Editing a nanobody against a helix-turn-helix protein from Alicyclobacillus

The target, a helix-turn-helix protein from Alicyclobacillus or possibly one domain of it, has this sequence: MKLSLNVPVVKQFMQKKGWNERDLARHMGISYTTVYRAMRGQRGVGGLFVKKLMCVVGGDLALDDVVIDVTLLPGGNEIQDKG

The starting binder is a nanobody (VHH) of 126 residues: QVQLVESGGGLVQPGGSLRLSCAASGSISNDKGMGWYRQAPGKQRELVAHIVGRRLTNYADSVKGRFTISRDNAKNTVYLQMNSLKPEDTAVYYCNEGPADIKEAELAGLSEYYSWGQGTQVTVSS

Structure prediction before any mutation:
């Protein structure tokens, strides 16, 4: 299973909070560059990223709301993580 | 394409409650939102409640504090609990799968891109 960020859903969460990507990174305690790349599909997301994101979203989103198994995408080939 | 069927409407007195159900016949996309809309006679269809993920919800100002949208993914069903109903809540209520973005979801009510079902009538009158 290869995971990517479910960008439309995370964007809606950010919009409800009034957060830009720097705000999201600050609340997650990670670099802006890591959020920037994940939000643009330029990298997969690992366990630590997901753990930190889940702490920030609280009960509003479940795990399967914030990530996508990229092997299930339309026309999809398996995508390696780019850490 | 997901088929959605609305139910649970009816006639109630002001101050009453109703719970609407939106049953999906297939998988609901996890990158989209679900919305309840309503259309009164002579009015445009308006978004009243929107849910993304488990509990990321938004409501029209006219229904905040009275309506609650929820979903049960195991049953592929979205609900609208309507409390403290008022005559101005009288409308046909529709559910739809649409954008996760709340502003795009608001505009979806005016769009012919989406297919709208028969809806369920809610009438609030003494």
């Amino acid at each position: 299973m290869k995971l990517s960020l479910n960008v439309p859903v995370v964007k809606q969460f950010m919009q409800k909070k009034g957060w830009n990507e720097r705000d999201l990174a600050r609340h997650m305690g990670i670099s802006y560059t890591t959020v920037y790349r994940a939000m643009r599909g330029q990298r997969g997301v690992g366990g630590l990223f997901v753990k930190k994101l889940m702490c920030v979203v609280g009960g509003d989103l479940a795990l399967d709301d914030v990530v996508i198994d990229v092997t299930l995408l339309p026309g999809g080939n398996e995508i390696q993580d780019k850490g | 394409q997901v088929q959605l069927v609305e139910s649970g409407g009816g006639l109630v007195q002001p101050g009453g409650s109703l719970r609407l159900s939106c049953a999906a016949s297939g998988s609901i996309s996890n990158d989209k939102g679900m919305g309840w809309y309503r259309q009164a006679p002579g009015k445009q269809r308006e978004l009243v409640a929107h849910i993304v993920g488990r509990r990321l919800t938004n409501y029209a100002d006219s229904v905040k504090g009275r309506f609650t949208i929820s979903r049960d993914n195991a049953k592929n069903t979205v609900y609208l609990q309507m409390n403290s109903l008022k005559p101005e809540d009288t409308a046909v209520y529709y559910c739809n799968e649409g954008p996760a973005d709340i502003k795009e979801a608001e505009l979806a009510g005016l769009s012919e891109y989406y297919s709208w079902g028969q809806g369920t009538q809610v009438t609030v009158s003494s």

The site centres on two stretches of the target. One is a helix presenting P8, V9, Q12, F13, Q15 and K16, with N6 in the loop before it. The other is a loop from G59 to A62, which leads into the helical residues D64 and D65. Numbering runs sequentially along each chain and follows no antibody scheme. All structures and binding effects here are model predictions, and experiments might show otherwise.

In the starting design, the binder's CDR2 bridges the two stretches. Its L56 lies among the target's Q12, F13, K16, D60 and L61, V52 rests against V9 and Q12, and the backbone from R54 to T57 makes hydrogen bonds to D60, D65 and K16. The binder's CDR1 reaches the target's N6 and D64 through N30, while CDR3 meets P8, Q12 and Q15 through A100, I102 and D101, respectively. Every edit is made to the binder, and each variant is compared with the baseline, the best design up to that point.

The first variant, D31→Y + L56→Y, ranks lower than the starting design. D31 in CDR1 only grazes the target's N6, P8 and V9, whereas L56 is surrounded by target residues. With both tyrosines in place the model cannot dock the binder reliably, so there are no new contacts to read. A large ring may crowd the leucine's space, but either edit could be responsible. Neither is kept.

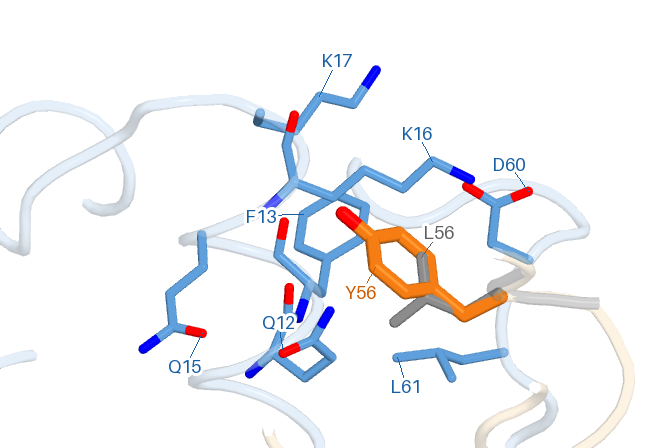
L56→Y laid onto the earlier design's pose near the target's Q12, F13, K16, D60 and L61, with the old side chain gray, the new one orange and target residues blue. The close-ups each come from a single predicted structure, whose polar contacts are dashed; the discussion ignores those that don't recur across predictions.

R54→K + I102→E comes out ahead in the prediction. In CDR2, the lysine keeps the arginine's contact with the target's A62 and its backbone hydrogen bond to D65, though the main-chain bond to D60 drops out. In CDR3, the glutamate keeps the backbone bond to the target's Q12 but gives up the isoleucine's packing against it. The contacts thus don't explain the gain, and this pair alone cannot say which edit supplies it. Both go into the new baseline.

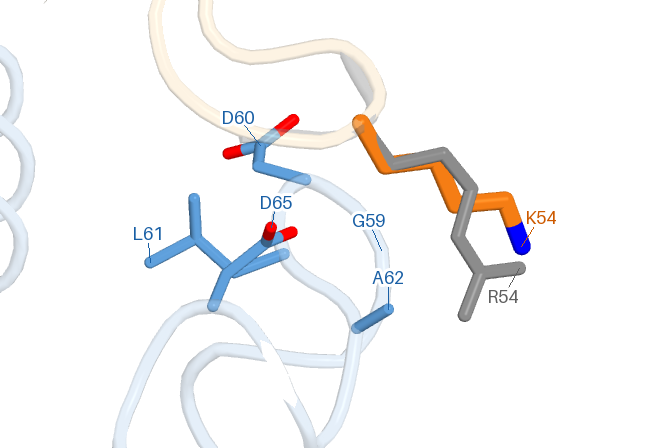
R54→K beside the target's D60, A62 and D65.

A100→F is predicted to weaken binding greatly. The alanine, in CDR3, sits against the target's P8, a methyl group meeting a proline ring. With phenylalanine there, no dependable pose emerges. The likely reading is that the binder comes too close to the helix here to accommodate a rigid aromatic group, however hydrophobic. Alanine stays.

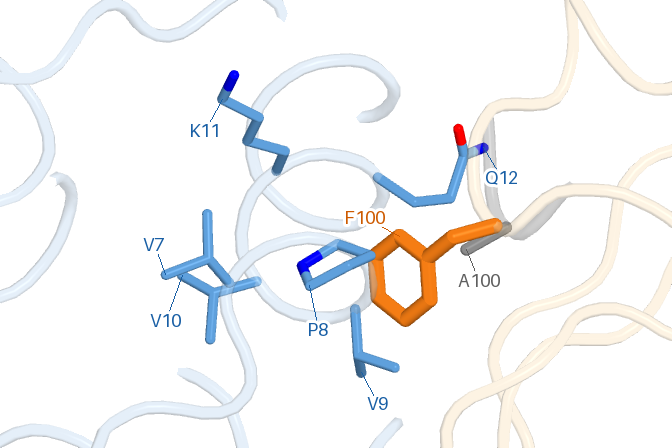
A100→F laid onto the earlier design's pose, with the target's P8, V9 and Q12 among the residues drawn.

With N30→P + T57→I, the design ranks lower. Proline keeps the backbone hydrogen bond from position 30 to the target's N6 and picks up contact with I68, but it has no side-chain amide to bond to the backbone of D64 as asparagine does. Isoleucine at 57 preserves the backbone bond to the target's K16, while the binder's V52 loses contact with Q12. Trading a polar anchor for some nonpolar contact may be the cost, though the edits are not separated. The baseline stands.

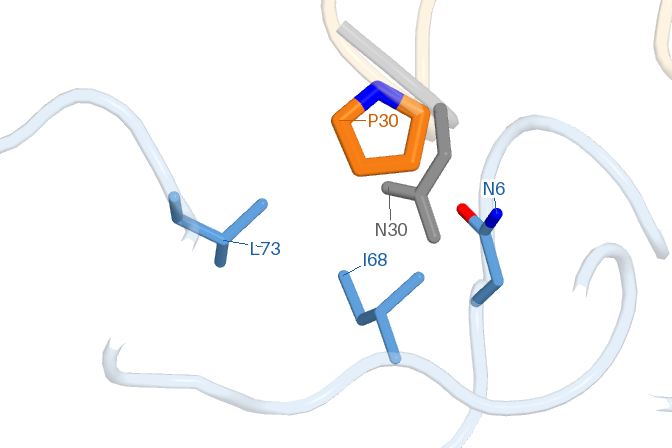
N30→P near the target's N6 and I68, with the old binder laid onto the new pose.

G53→P is expected to hurt badly. The glycine only brushes the target's L61 and D65, yet the proline variant cannot be placed with confidence. Glycine allows backbone angles that proline forbids, and this one directly precedes the CDR2 segment that hydrogen bonds to the target through its main chain. Its value probably lies in letting the loop take that shape, and it is retained.

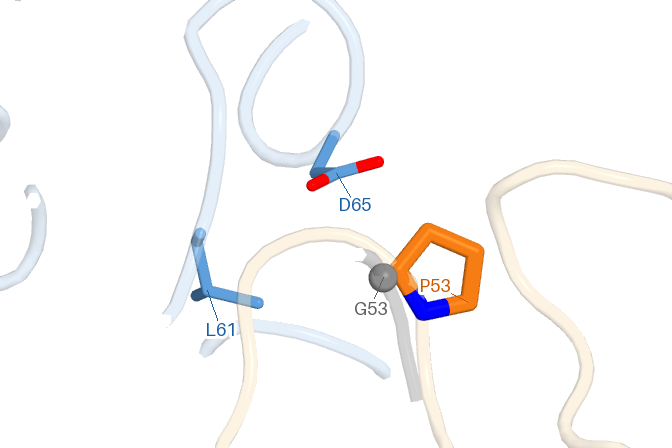
G53→P laid onto the earlier design's pose next to the target's L61 and D65.

D31→Y + T57→I falls far behind in the prediction. In the baseline, D31 lies against the target's P8 and the backbone of T57 bonds to K16, while the variant has no trustworthy pose. Isoleucine at 57 was compatible with a docked complex earlier, and both variants with tyrosine at 31 have lacked one. That casts suspicion on a bulky ring beside P8 without isolating it. Both edits are dropped.

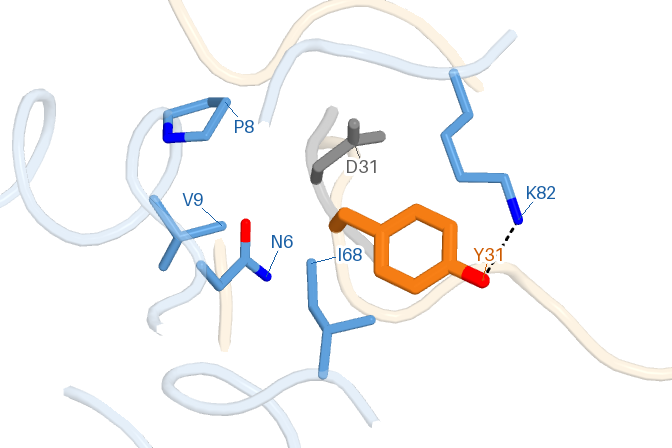
D31→Y with the target's N6, P8, V9 and I68.

N58→S is expected to enhance affinity. The asparagine, at the end of CDR2, makes only glancing contact with the target's Q12 and K16, whereas the serine forms a hydrogen bond to K16. The shorter side chain seems to put its hydroxyl where the lysine can use it, adding to the backbone bond from neighbouring T57. As a lone edit it earns the credit, and S58 joins the baseline.

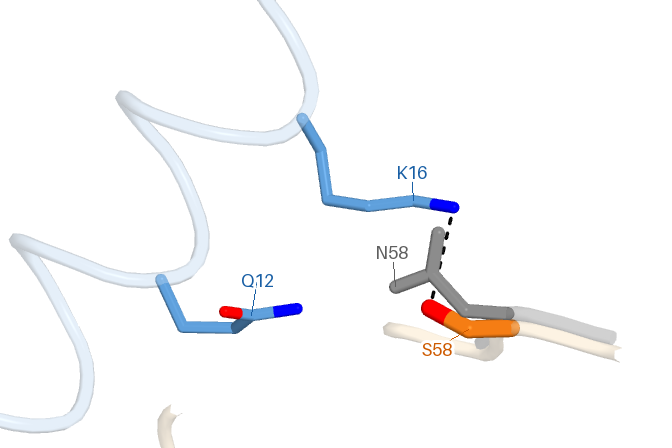
N58→S alongside the target's Q12 and K16.

L56→R ranks far lower. By now the leucine makes a main-chain hydrogen bond with the target's D60 as well as nestling among Q12, F13, K16, D60 and L61. The arginine variant does not settle into a reliable complex. Although D60 might look like a partner for a positive charge, F13, L61 and the aliphatic stems of Q12 and K16 offer a largely nonpolar surface. A long, charged side chain probably suits it poorly, especially next to K16. Leucine remains.

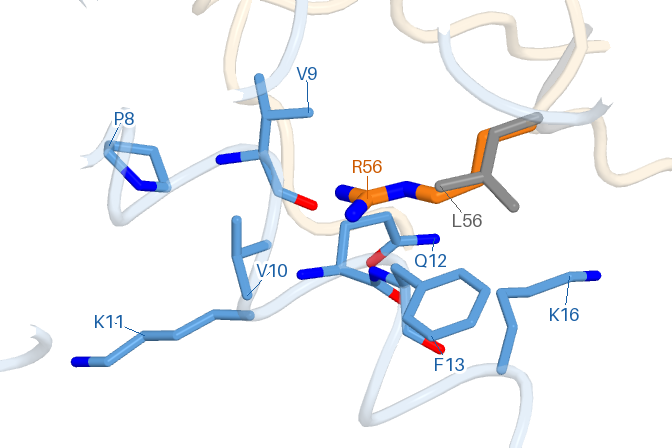
L56→R laid onto the earlier design's pose, with the target's V9, Q12, F13 and K16 among the residues drawn.

The CDR3 pair D101→S + L110→G is predicted to strengthen binding. The aspartate, which began with a hydrogen bond to the target's Q15, only skims Q12 and Q15 in the current baseline, and serine does the same. Position 110 has no lasting target contact as either leucine or glycine. What changes is that the binder's K103 now lies against Q15. The edits may let CDR3 settle differently, but neither can be credited alone. Both are carried forward.

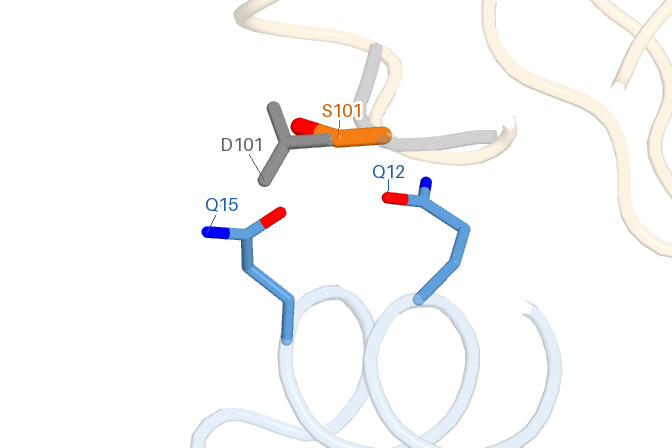
D101→S near the target's Q12 and Q15.

For L56→T + A100→E, the prediction is a large drop in affinity. The pair replaces two nonpolar contacts, leucine in the hollow by the target's F13 and L61 and alanine against P8, and leaves no convincing pose. Threonine is shorter and more polar than leucine and may underfill the hollow, while glutamate would bring a charge up to the proline ring. Either could be enough, and the baseline is unchanged.

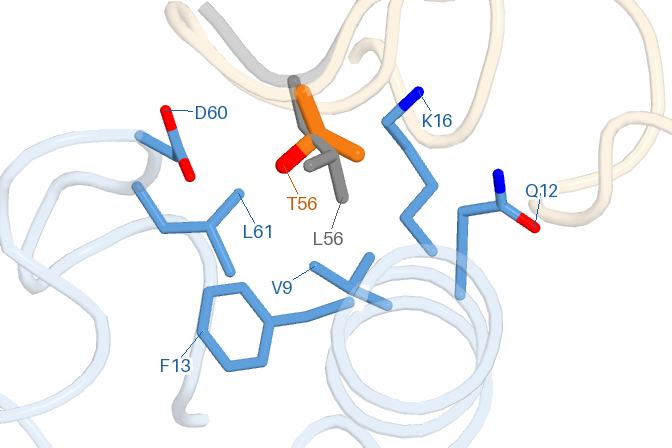
L56→T laid onto the earlier design's pose among the target's Q12, F13, K16, D60 and L61.

K54→R, which restores the original residue, comes out behind in the prediction. Both side chains are positive, and with either one the backbone bonds to the target's D65. The variant even adds contact between the binder's A100 and the target's V9, so the contacts do not account for the loss. Still, this isolates a preference for lysine and suggests that R54→K contributed to the earlier gain. K54 is kept.

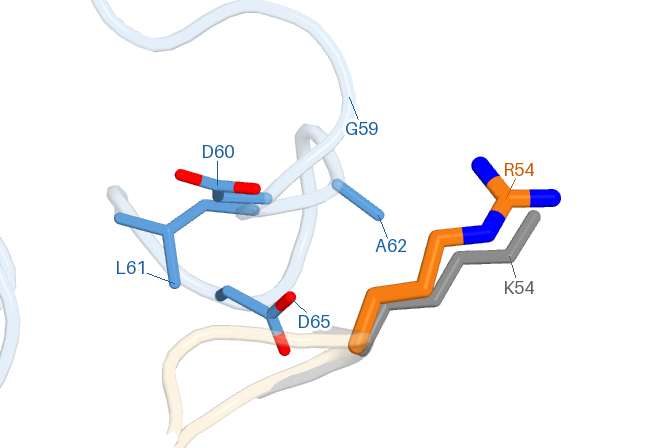
K54→R beside the target's D60, A62 and D65.

E106→I + L107→R ranks about level with the baseline. Neither CDR3 position contacts the target steadily, before or after. The edits change charge and hydrophobicity considerably, but apparently too far from the interface to matter, and they are not adopted.

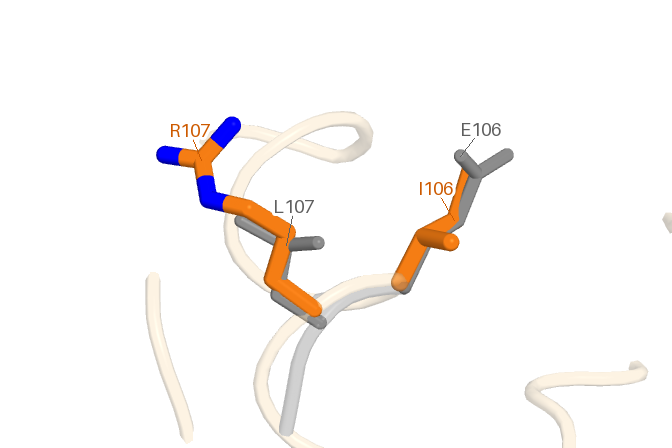
E106→I + L107→R, with no target residue close enough to be drawn.

K103→D is expected to reduce affinity sharply. The lysine lies against the target's Q15, and aspartate replaces that packing with a hydrogen bond to the same residue. Elsewhere, the binder's V52 regains contact with the target's Q12, and R55 stops resting against D60. The new bond evidently does not compensate. Losing the long side chain, or putting a second negative charge beside the binder's E102, may unsettle the fit. Lysine stays.

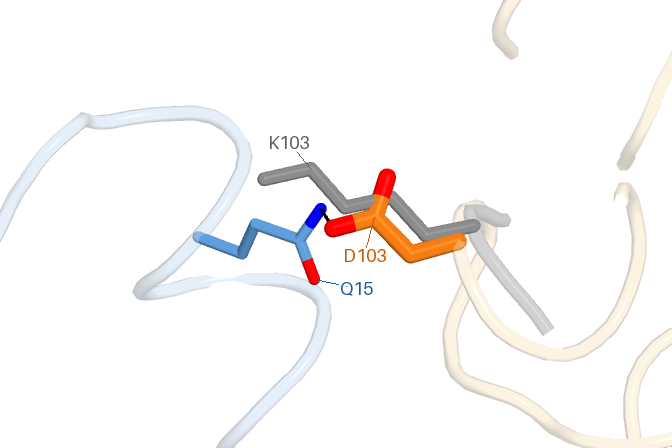
K103→D next to the target's Q15.

The variant D31→N + K54→R ranks lower. Asparagine at 31 touches the target's N6, P8 and V9 as lightly as aspartate does, and arginine at 54 keeps the backbone bond to D65. Since K54→R already ranks lower by itself, it could explain this result, and little can be said about removing the charge at 31. Neither edit is taken up.

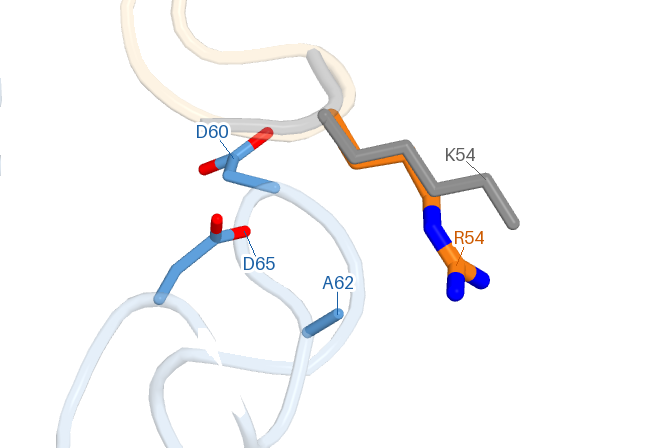
K54→R with the target's D60, A62 and D65.

N30→V + L56→Q is predicted to weaken binding severely, and the model finds no pose it trusts. Valine cannot make the asparagine's side-chain hydrogen bond to the backbone of the target's D64. Glutamine is near leucine in size but would bring a polar amide up against the target's F13 and L61. Both are plausible causes, and their shares cannot be separated. N30 and L56 remain.

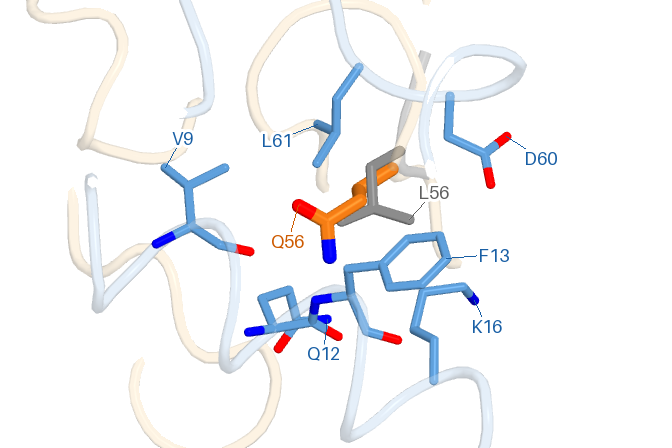
L56→Q laid onto the earlier design's pose among the target's Q12, F13, K16, D60 and L61.

R55→H is expected to hurt considerably. Histidine preserves the main-chain hydrogen bond with the target's D60 but loses the arginine's packing against that residue, while the binder's A100 gains contact with V9. The backbone bond alone is apparently not enough. A long, positive side chain may suit the acidic D60 better than a short, mostly neutral ring, although no salt bridge is seen. Arginine is retained.

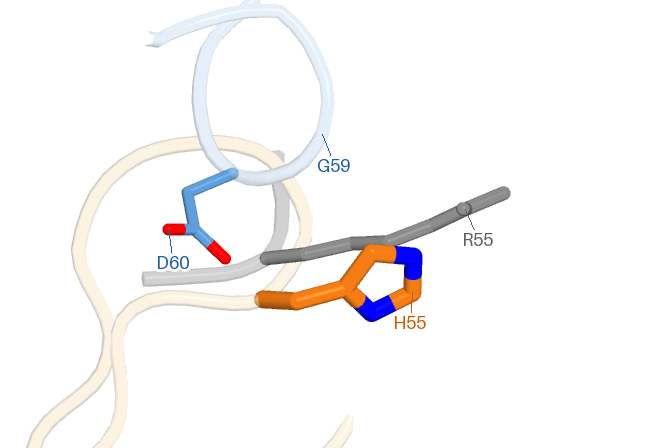
R55→H by the target's G59 and D60.

R55→Q + A100→L ranks far lower. Glutamine keeps both the main-chain bond and the packing with the target's D60 and adds a hydrogen bond to the backbone of G59. Leucine reaches beyond the target's P8 to V9 and Q12. The binder's K54 also gains bonds to the backbone of the target's G58 and D60, and E102 forms a salt bridge with K16. Against this, the binder's V52 leaves V9, S58 loses its bond to K16, and E102 loses its backbone bond to Q12. The larger residue at 100 may shift the binder on the helix, or the missing charge at 55 may matter, as it might with histidine. The new contacts do not make up the difference, and the baseline holds.

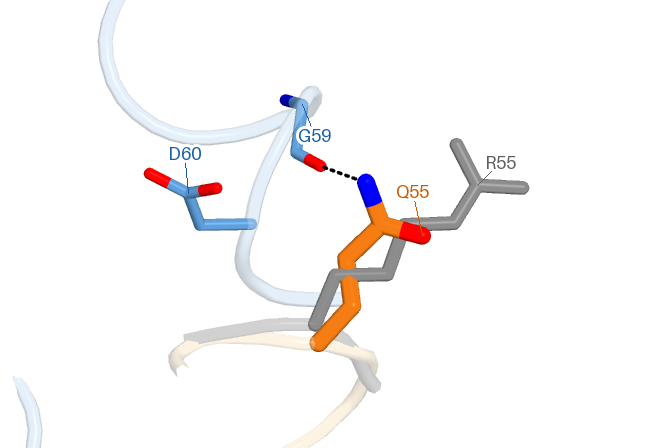
R55→Q by the target's G59 and D60.

The best design overall carries R54→K + N58→S + D101→S + I102→E + L110→G. It ranks far higher than the start, with a moderately confident predicted interface, and its sequence is: QVQLVESGGGLVQPGGSLRLSCAASGSISNDKGMGWYRQAPGKQRELVAHIVGKRLTSYADSVKGRFTISRDNAKNTVYLQMNSLKPEDTAVYYCNEGPASEKEAELAGGSEYYSWGQGTQVTVSS

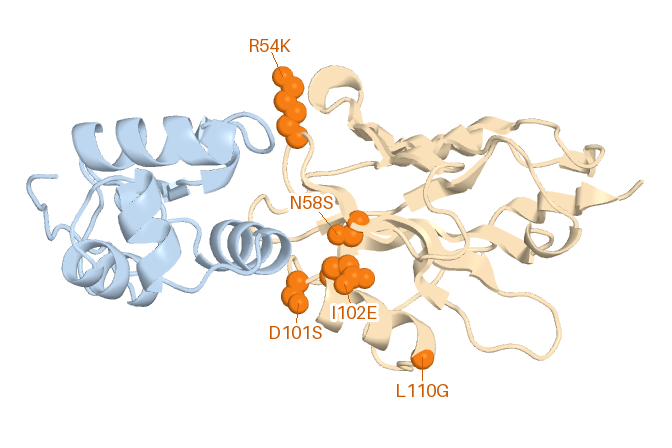
The whole final complex, with the target pale blue, the binder pale orange and the side chains that differ from the start as orange spheres.

Against this target, the predictions favor a binder whose CDR2 carries the interface. They point to leucine at 56 for the hollow by the target's F13 and L61, glycine at 53 to allow the loop's shape, and main-chain hydrogen bonds to D60, D65 and K16. Lysine is preferred to arginine at 54, arginine suits 55 beside the target's D60, and a small hydroxyl at 58 serves K16. Around that core, they favor alanine at 100 against the target's P8 and lysine at 103 against Q15, and they leave V52 on V9 and N30 bonded to N6 and D64. S101, E102 and G110 belong to the best design, though each arrived with another edit.

The changes to avoid, as modelled, are proline at 53, arginine at 56, an aromatic ring at 100, histidine at 55 and aspartate at 103. Paired edits also argue, less firmly, against other polar or bulky residues at 56, larger ones at 100, tyrosine at 31 and loss of the amide at 30. An added hydrogen bond or salt bridge is no guarantee of a predicted gain here, particularly when existing contacts are lost in making it.